# Design review: a nanobody against an Asgard MoaD/ThiS family protein

Target, an Asgard group MoaD/ThiS family protein (possibly one domain of it): MKVTFSFKGSIFGQKEDLEFNFKEQTTVLEAFRLLIQEIPSLKPLIFEGENSLRSDILVMVNQTDVIAMGLLDSPLKEGQEITVLPLAHGGG

Starting nanobody (VHH): QVQLQESGGGLVQPGGSLRLSCAASGSLSSAIYTGWYRQPPGKQREWVATIVRDGGTFYADSVKGRFAISRDNAKNTVYLQMNDLKPEDTAVYYCNAREKGETSWGQGTQVTVSS

Backbone model:
């Protein structure tokens, strides 16, 4: 299952989208856990605890805000894009 | 937690303007951010704009340059100024407030852009 991460901020250090192949039934939260295993420098920018994402980021699957809609435990689908936007430091 | 009430929706012609208000019944001081979302007919609720505690603002690409989010802390109210409205902007608009671990939603206000 092919899923793309798009990071909207230089703080993440990712200039281009990152493409991953996940197993079927992989949830949004599980995808982030696998991401930080591959790119450990992202962990403090995405997670604020062992099992929680930072409260100062937006996380969208396509155009849906999955944190605000309570969908972090929802399975991903082929071809979806996960967008991460930092809200801390970003007022400018 | 905090109770939110949207107002200011209505029928407007293309190119027109509306100002939406989101009044909180309690303090917004514990909110990490507040924002506006919209649900077009037959579609999922989509993000529009966010204002964070320090005053920073963020916008979806589809509304940049046309919409402006602002906050009046003395009134516990968040606003969405909507200019140059297009038929694509027709939706029920919701505000929210994100607190630690929870999100509170208003009931929504209808915006219809039609000639």
């Amino acid at each position: 299952m092919k899923v793309t991460f798009s990071f909207k901020g230089s703080i993440f250090g990712q200039k281009e989208d990152l493409e991953f192949n996940f197993k079927e039934q992989t949830t949004v939260l599980e995808a982030f856990r696998l991401l930080i295993q591959e790119i450990p420098s992202l962990k403090p920018l995405i997670f604020e605890g062992e099992n929680s994402l930072r409260s100062d980021i937006l996380v969208m699957v396509n155009q849906t805000d999955v944190i605000a809609m309570g969908l972090l435990d929802s399975p991903l689908k082929e071809g979806q894009e996960i967008t991460v936007l930092p809200l801390a430091h970003g007022g400018g | 937690q905090v109770q939110l009430q949207e107002s200011g929706g209505g029928l407007v012609q293309p190119g027109g303007s509306l100002r939406l208000s989101c009044a909180a019944s309690g303090s917004l001081s514990s909110a990490i951010y507040t924002g506006w979302y919209r649900q077009p007919p037959g579609k999922q609720r989509e993000w529009v704009a966010t204002i964070v505690r320090d005053g920073g603002t963020f916008y979806a690409d589809s509304v940049k340059g046309r919409f402006a989010i602002s906050r009046d802390n003395a009134k516990n109210t968040v606003y969405l100024q909507m200019n140059d409205l297009k038929p694509e902007d027709t939706a029920v608009y919701y505000c929210n407030a994100r607190e630690k671990g929870e999100t509170s939603w208003g009931q929504g206000t209808q915006v219809t852009v039609s000639s």

The site centres on the target's hydrophobic strand residues L58, M60 and L85 and its loop residue L87. Binder W47 covers the first three, while binder Y33, T50, V52 and F58 surround L87. Alongside, binder Y37 and Q44 hydrogen-bond to target D65 and T64, respectively, and binder R45 and W105 meet the target helix bearing A68 and M69.

All structures and binding effects here are computed, and none has been tested experimentally. Numbering is sequential along each chain and follows no antibody scheme. Mutations are always in the binder, and each candidate is built on and compared with the reference, the best design so far.

## 1. V52M/R98S

V52 in CDR2 rests on target L87, and R98 in CDR3 grazes target S55 and I67. With V52M/R98S, the modelled interaction gets weaker. No reliable binding geometry emerges, so the contacts offer no explanation, though methionine may be too long for the space beside L87.

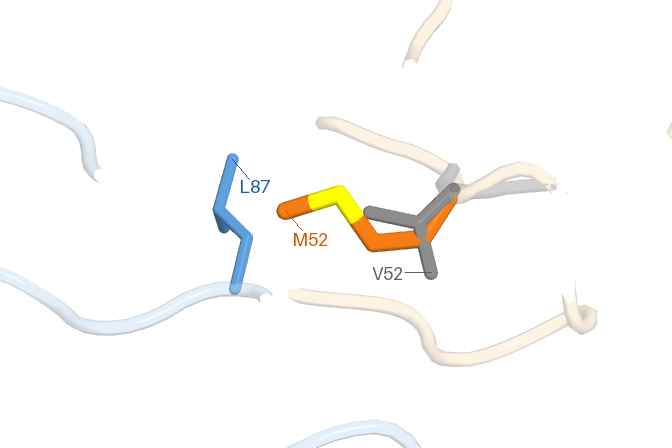
V52M near target L87, overlaid on the reference pose, with the old side chain gray, the new one orange and target residues blue. Each close-up shows one of several predicted models, with close polar atoms joined by dashes; the description keeps to bonds found in a majority of the models.

## 2. G56Y/T57L/R98K

G56 and T57 in CDR2 have no stable target partner, and R98 has only its marginal contacts. The candidate underperforms in silico. Its placement is uncertain, and the added CDR2 bulk cannot be separated from the switch to lysine.

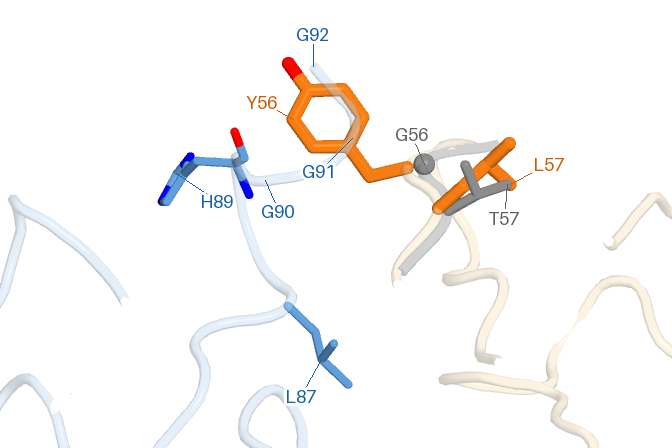
G56Y/T57L overlaid on the reference pose, near target L87 and H89 to G92.

## 3. Y33R/T50H/G56D

Y33 in CDR1 and T50 in CDR2 both lie against target L87, while G56 is free. Mutating all three weakens the modelled interaction and leaves the pose unresolved. Arginine and histidine may be poor neighbours for a leucine, whose side chain offers no polar partner.

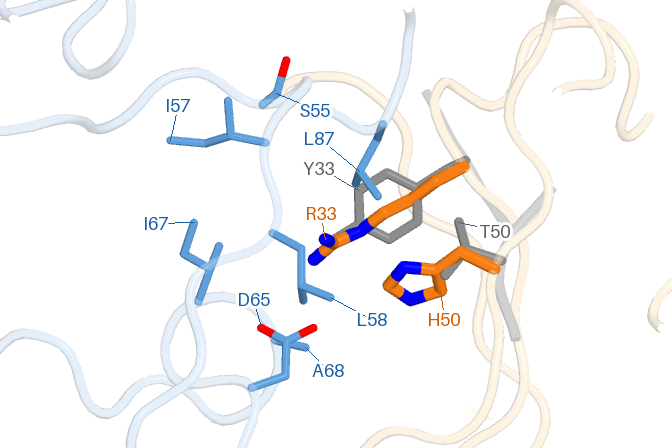
Y33R/T50H with target residues including S55, L58, D65 and L87.

## 4. G56K/N96F

Lysine replaces the uninvolved G56, and phenylalanine replaces CDR3 residue N96, which just reaches target A68. This pair underperforms in silico. The ring might crowd the target helix, but there is no dependable pose to check.

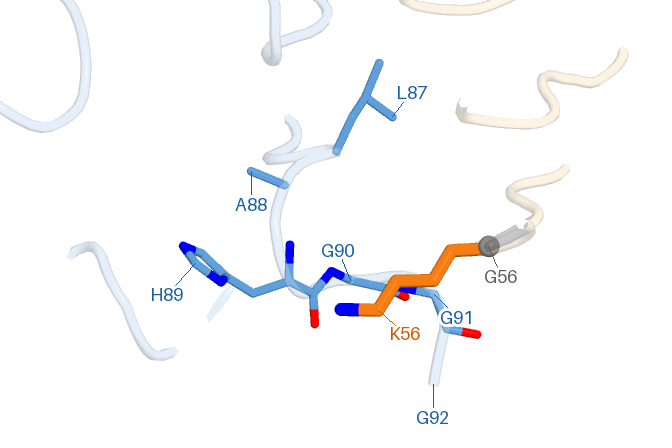
G56K overlaid on the reference pose, beside target L87 to G92.

## 5. I32L/T57G

I32 in CDR1 sits against target S55, whereas T57 makes no lasting contact. The modelled interaction gets weaker with I32L/T57G, and the docking is ambiguous. Glycine could loosen CDR2, although neither mutation is tested alone.

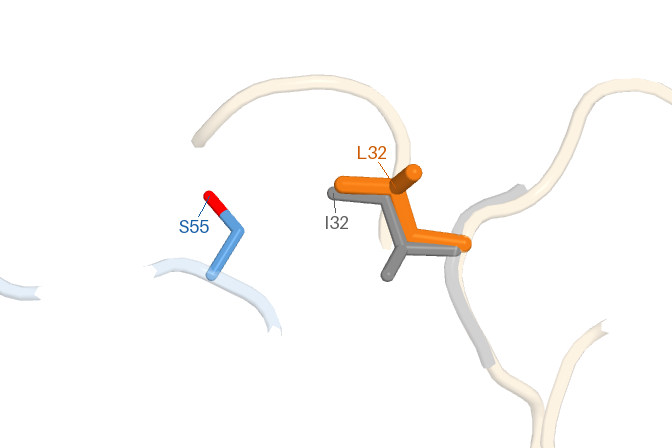
I32L overlaid on the reference pose, next to target S55.

## 6. I32L/F58Y

The same mutation beside target S55 now accompanies a hydroxyl added to CDR2 residue F58, whose ring covers target L85 and L87. In silico, the candidate underperforms. Both changes are conservative, and without a trustworthy pose the cause stays open.

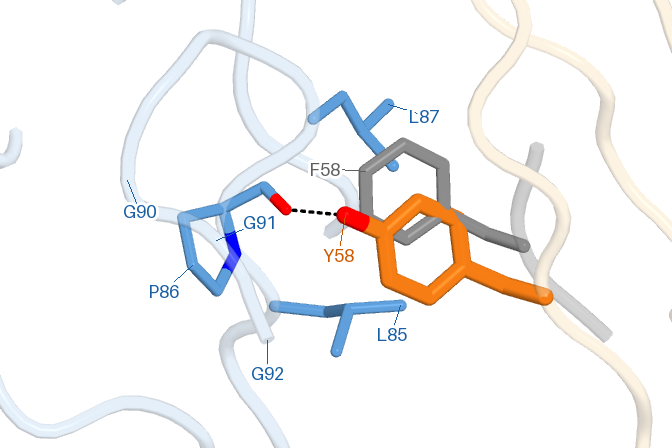
F58Y with target L85 to L87 and G90 to G92.

## 7. Y33F/F58P/R98G

Y33 and F58 share target L87, F58 also reaches target L85, and R98 skims target S55 and I67. The modelled interaction weakens, with no clear binding mode. Proline removes an aromatic surface and constrains the backbone, a plausible cost, but the other mutations may contribute.

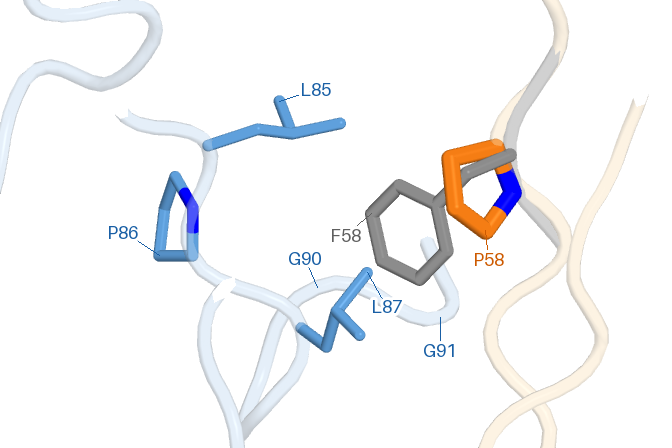
F58P overlaid on the reference pose, near target L85 to L87, G90 and G91.

## 8. G56S/N96I

Serine replaces the noncontacting G56, and isoleucine replaces N96 at the fringe of target A68. The result underperforms in silico and cannot be placed reliably. Candidate 4 changes the same pair, so either original residue could matter.

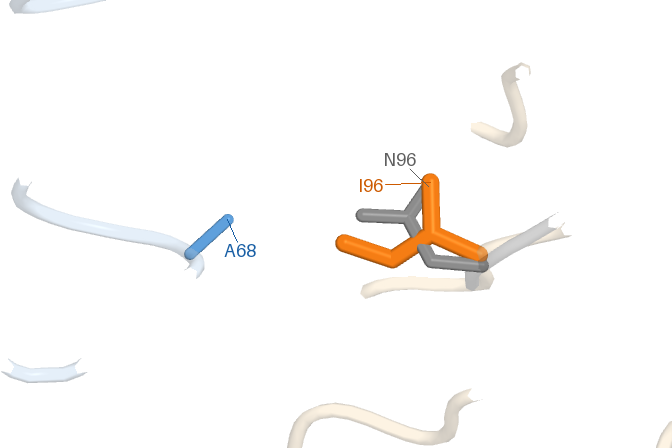
N96I overlaid on the reference pose, beside target A68.

## 9. I32V/T50S/F58R

All three mutated residues touch the target: I32 at S55, T50 at L87, and F58 at L85 and L87. A weaker modelled interaction follows, with an uncertain pose. Shortening two side chains and bringing a charge to the leucines probably erodes hydrophobic packing.

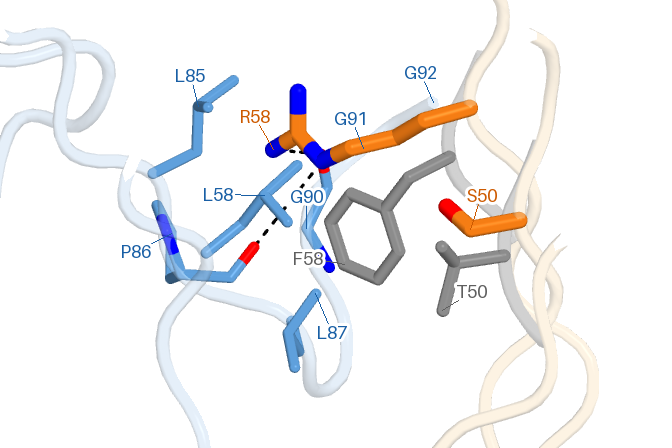
T50S/F58R with target residues including L58, L85 and L87.

## 10. G56R/F58Y

G56 has no regular partner, and F58 lies across target L85 and L87. G56R/F58Y leaves the modelled interaction about unchanged, so the starting design remains the reference. R56 hydrogen-bonds to the backbone of target L87, and Y58 retains both leucine contacts. The cost of ordering a flexible arginine may offset the new bond.

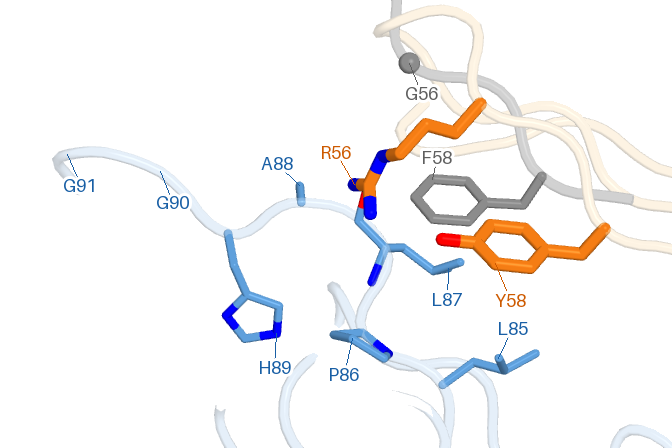
G56R/F58Y along target L85 to G91.

## 11. D54S/F58Y/T103I

D54 in CDR2 makes no consistent contact, F58 covers target L85 and L87, and T103 in CDR3 brushes target A68. This candidate outperforms the starting design by a wide margin in silico and becomes the reference.

Y58 keeps its packing and hydrogen-bonds to the backbone of target A88, which S54 lightly touches. I103 settles against target A68, and binder R98 against target S55. Isoleucine plausibly suits the alanine methyl group better than threonine does. F58Y also appears in candidates 6 and 10 without a gain, so it cannot simply take the credit.

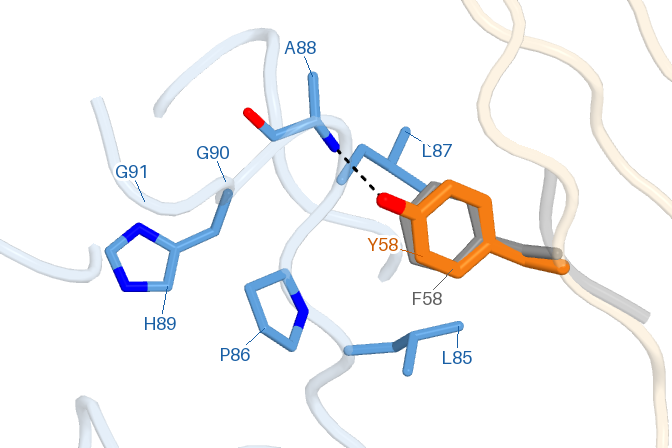
F58Y along target L85 to G91, including A88.

## 12. Y33H/I103V

In the new reference, Y33 contacts target L58 and L87, and I103 contacts target A68. Y33H/I103V makes the modelled interaction weaker. H33 keeps L87 and hydrogen-bonds to the backbone of target S55 but loses L58, while V103 scarcely reaches A68. The lost hydrophobic contact seems to outweigh the added bond.

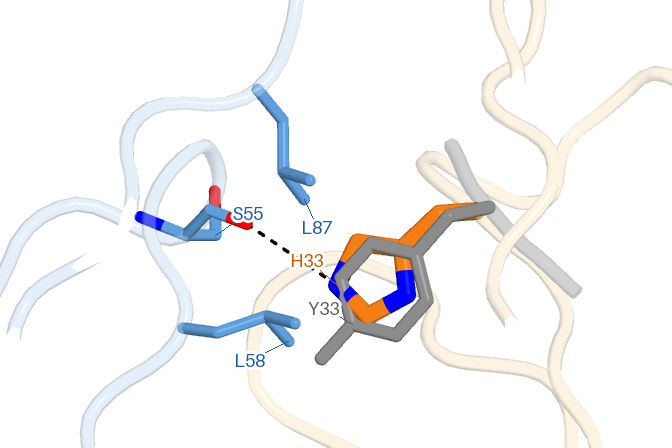
Y33H with target S55, L58 and L87.

## 13. V52A/G101Y

V52 leans on target L87, and G101 in CDR3 has no persistent contact. The modelled interaction gets much stronger, and both mutations are carried forward.

A52 only grazes L87 and Y101 finds no steady partner, so their own contacts do not explain the gain. Elsewhere, binder I32 gains packing against target S55, and binder T50 against target L58. The smaller alanine may let the binder seat better, or tyrosine may restrain CDR3.

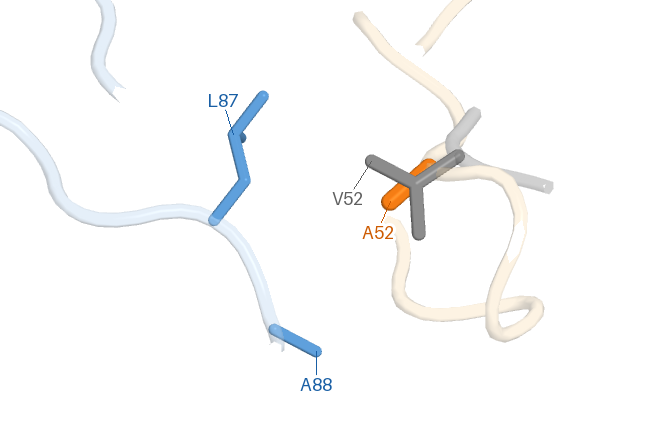
V52A beside target L87 and A88.

## 14. I32L/K100G

I32 now touches target S55 and D56, and K100 in CDR3 forms a salt bridge with target E48. The candidate underperforms severely in silico, and its pose is undefined. Glycine cannot keep the charge pair and may make the loop more mobile, which makes K100G the likelier cause.

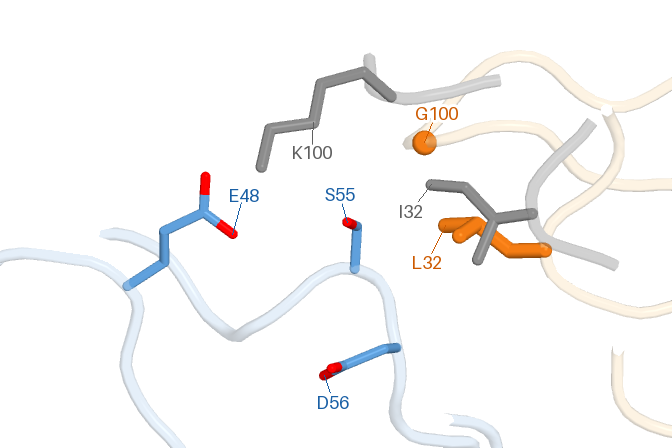
I32L/K100G with target E48, S55 and D56.

## 15. G56E/K100G

K100, the partner of target E48, again becomes glycine, this time with glutamate at the noncontacting G56. The modelled interaction gets far weaker. The binder shifts: E56 remains unengaged, G100 brushes target S55, and binder Y101 hydrogen-bonds to target E48 and rests on S55. Two large losses sharing K100G suggest that the salt bridge matters, although neither isolates it.

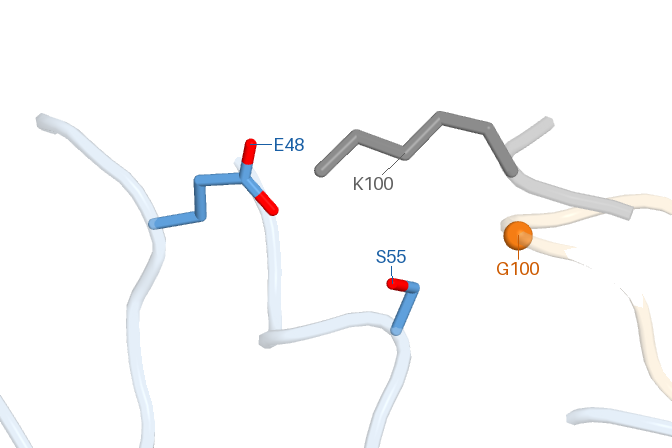
K100G with target E48 and S55.

## 16. I32L/Y33A

Both mutations fall in CDR1, where I32 meets target S55 and D56, and Y33 meets target L58 and L87. The candidate outperforms the reference in silico and replaces it.

L32 keeps S55 and A33 keeps L87. Binder Y58 gains packing and a backbone hydrogen bond at target P86, and binder R98 bonds to the backbone of target I57. In exchange, binder Y37, W47 and T50 lose packing on target A68, L58 and L87, respectively. Removing the ring may allow this rearrangement. I32L also occurs in candidates 5, 6 and 14, so its own value is unclear.

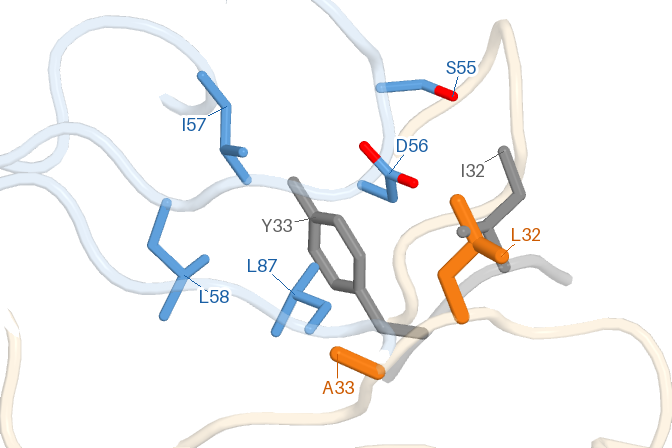
I32L/Y33A with target S55 to L58 and L87.

## 17. L32Y/Y58K

L32 rests on target S55, while Y58 covers target L85, P86 and G91 and bonds to the P86 backbone. With L32Y/Y58K, the modelled interaction weakens sharply. Y32 moves to target D56, and K58 retains only L85. Binder T50 and R98 trade target L58 and I67, respectively, for L87, and binder W47 regains target L58. Losing the ring and hydroxyl at binder position 58 is the likeliest cost, though Y32 may add to it.

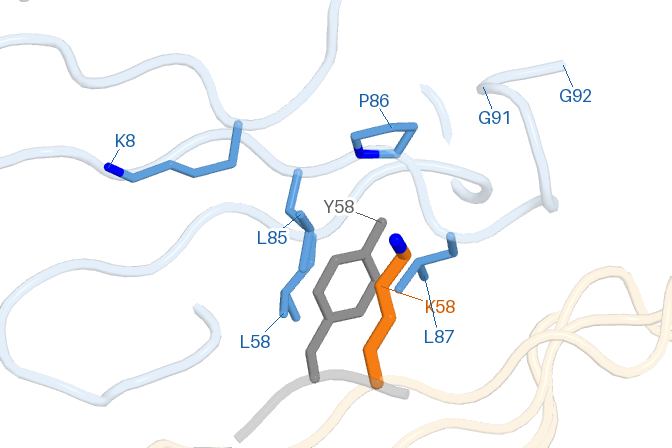
Y58K with target residues including K8, L85 to L87 and G91.

## 18. T50F/R98F

T50 contacts target L58, and R98 lies along target I67 while bonding to the backbone of target I57. The double phenylalanine candidate underperforms heavily in silico and yields no credible pose. A ring may overfill position 50, and at position 98 it cannot supply arginine's side-chain hydrogen bonding.

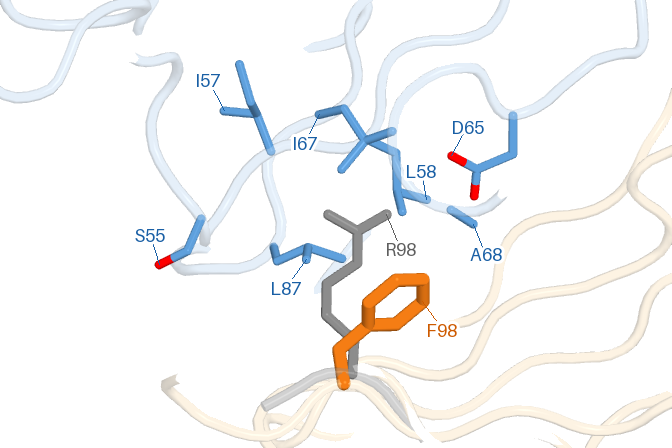
R98F overlaid on the reference pose, with target residues including I57, L58 and I67.

## The final design and what the predictions favor

Candidate 16 is the best design overall: QVQLQESGGGLVQPGGSLRLSCAASGSLSSALATGWYRQPPGKQREWVATIARSGGTYYADSVKGRFAISRDNAKNTVYLQMNDLKPEDTAVYYCNAREKYEISWGQGTQVTVSS

It carries I32L/Y33A/V52A/D54S/F58Y/G101Y/T103I, far outperforms the starting design in silico, and has a confidently predicted interface.

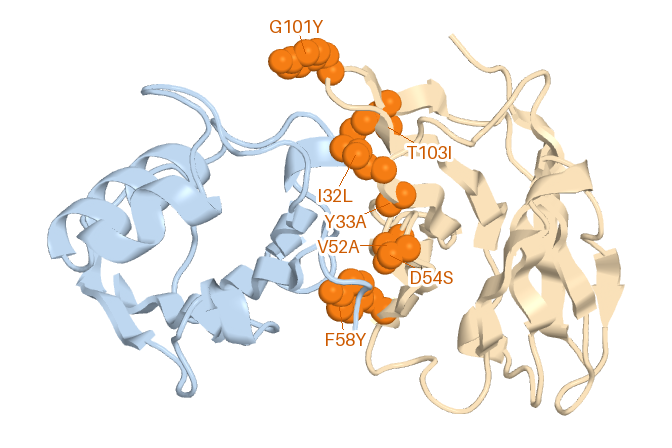
The final complex, with the target pale blue, the binder pale orange and side chains that differ from the start as orange spheres.

The predictions favor hydrophobic cover for the target's central patch, edged by polar contacts. The framework, never varied here, supplies much of this: binder W47 on target M60 and L85, with a backbone hydrogen bond to target Q63; binder Y37 bonded to target D65; and binder R45 and W105 on target M69.

Around target L87, the favored binder has small residues, with alanine at 33 and 52, while its T50 meets target L58 and its L32 meets target S55. Tyrosine suits binder position 58, combining packing on target L85 and P86 with a bond to the backbone, and binder S54 bonds to the backbone of target G90. In CDR3, the predictions favor arginine at 98 for the target I57 backbone, lysine at 100 for target E48, and isoleucine at 103 for target I67 and A68.

They disfavor candidates that enlarge binder positions 50 or 52, remove the ring at 58, or replace N96, R98 or K100, and no candidate mutating G56 improves. Every candidate combines mutations, so these preferences for individual positions remain inferences.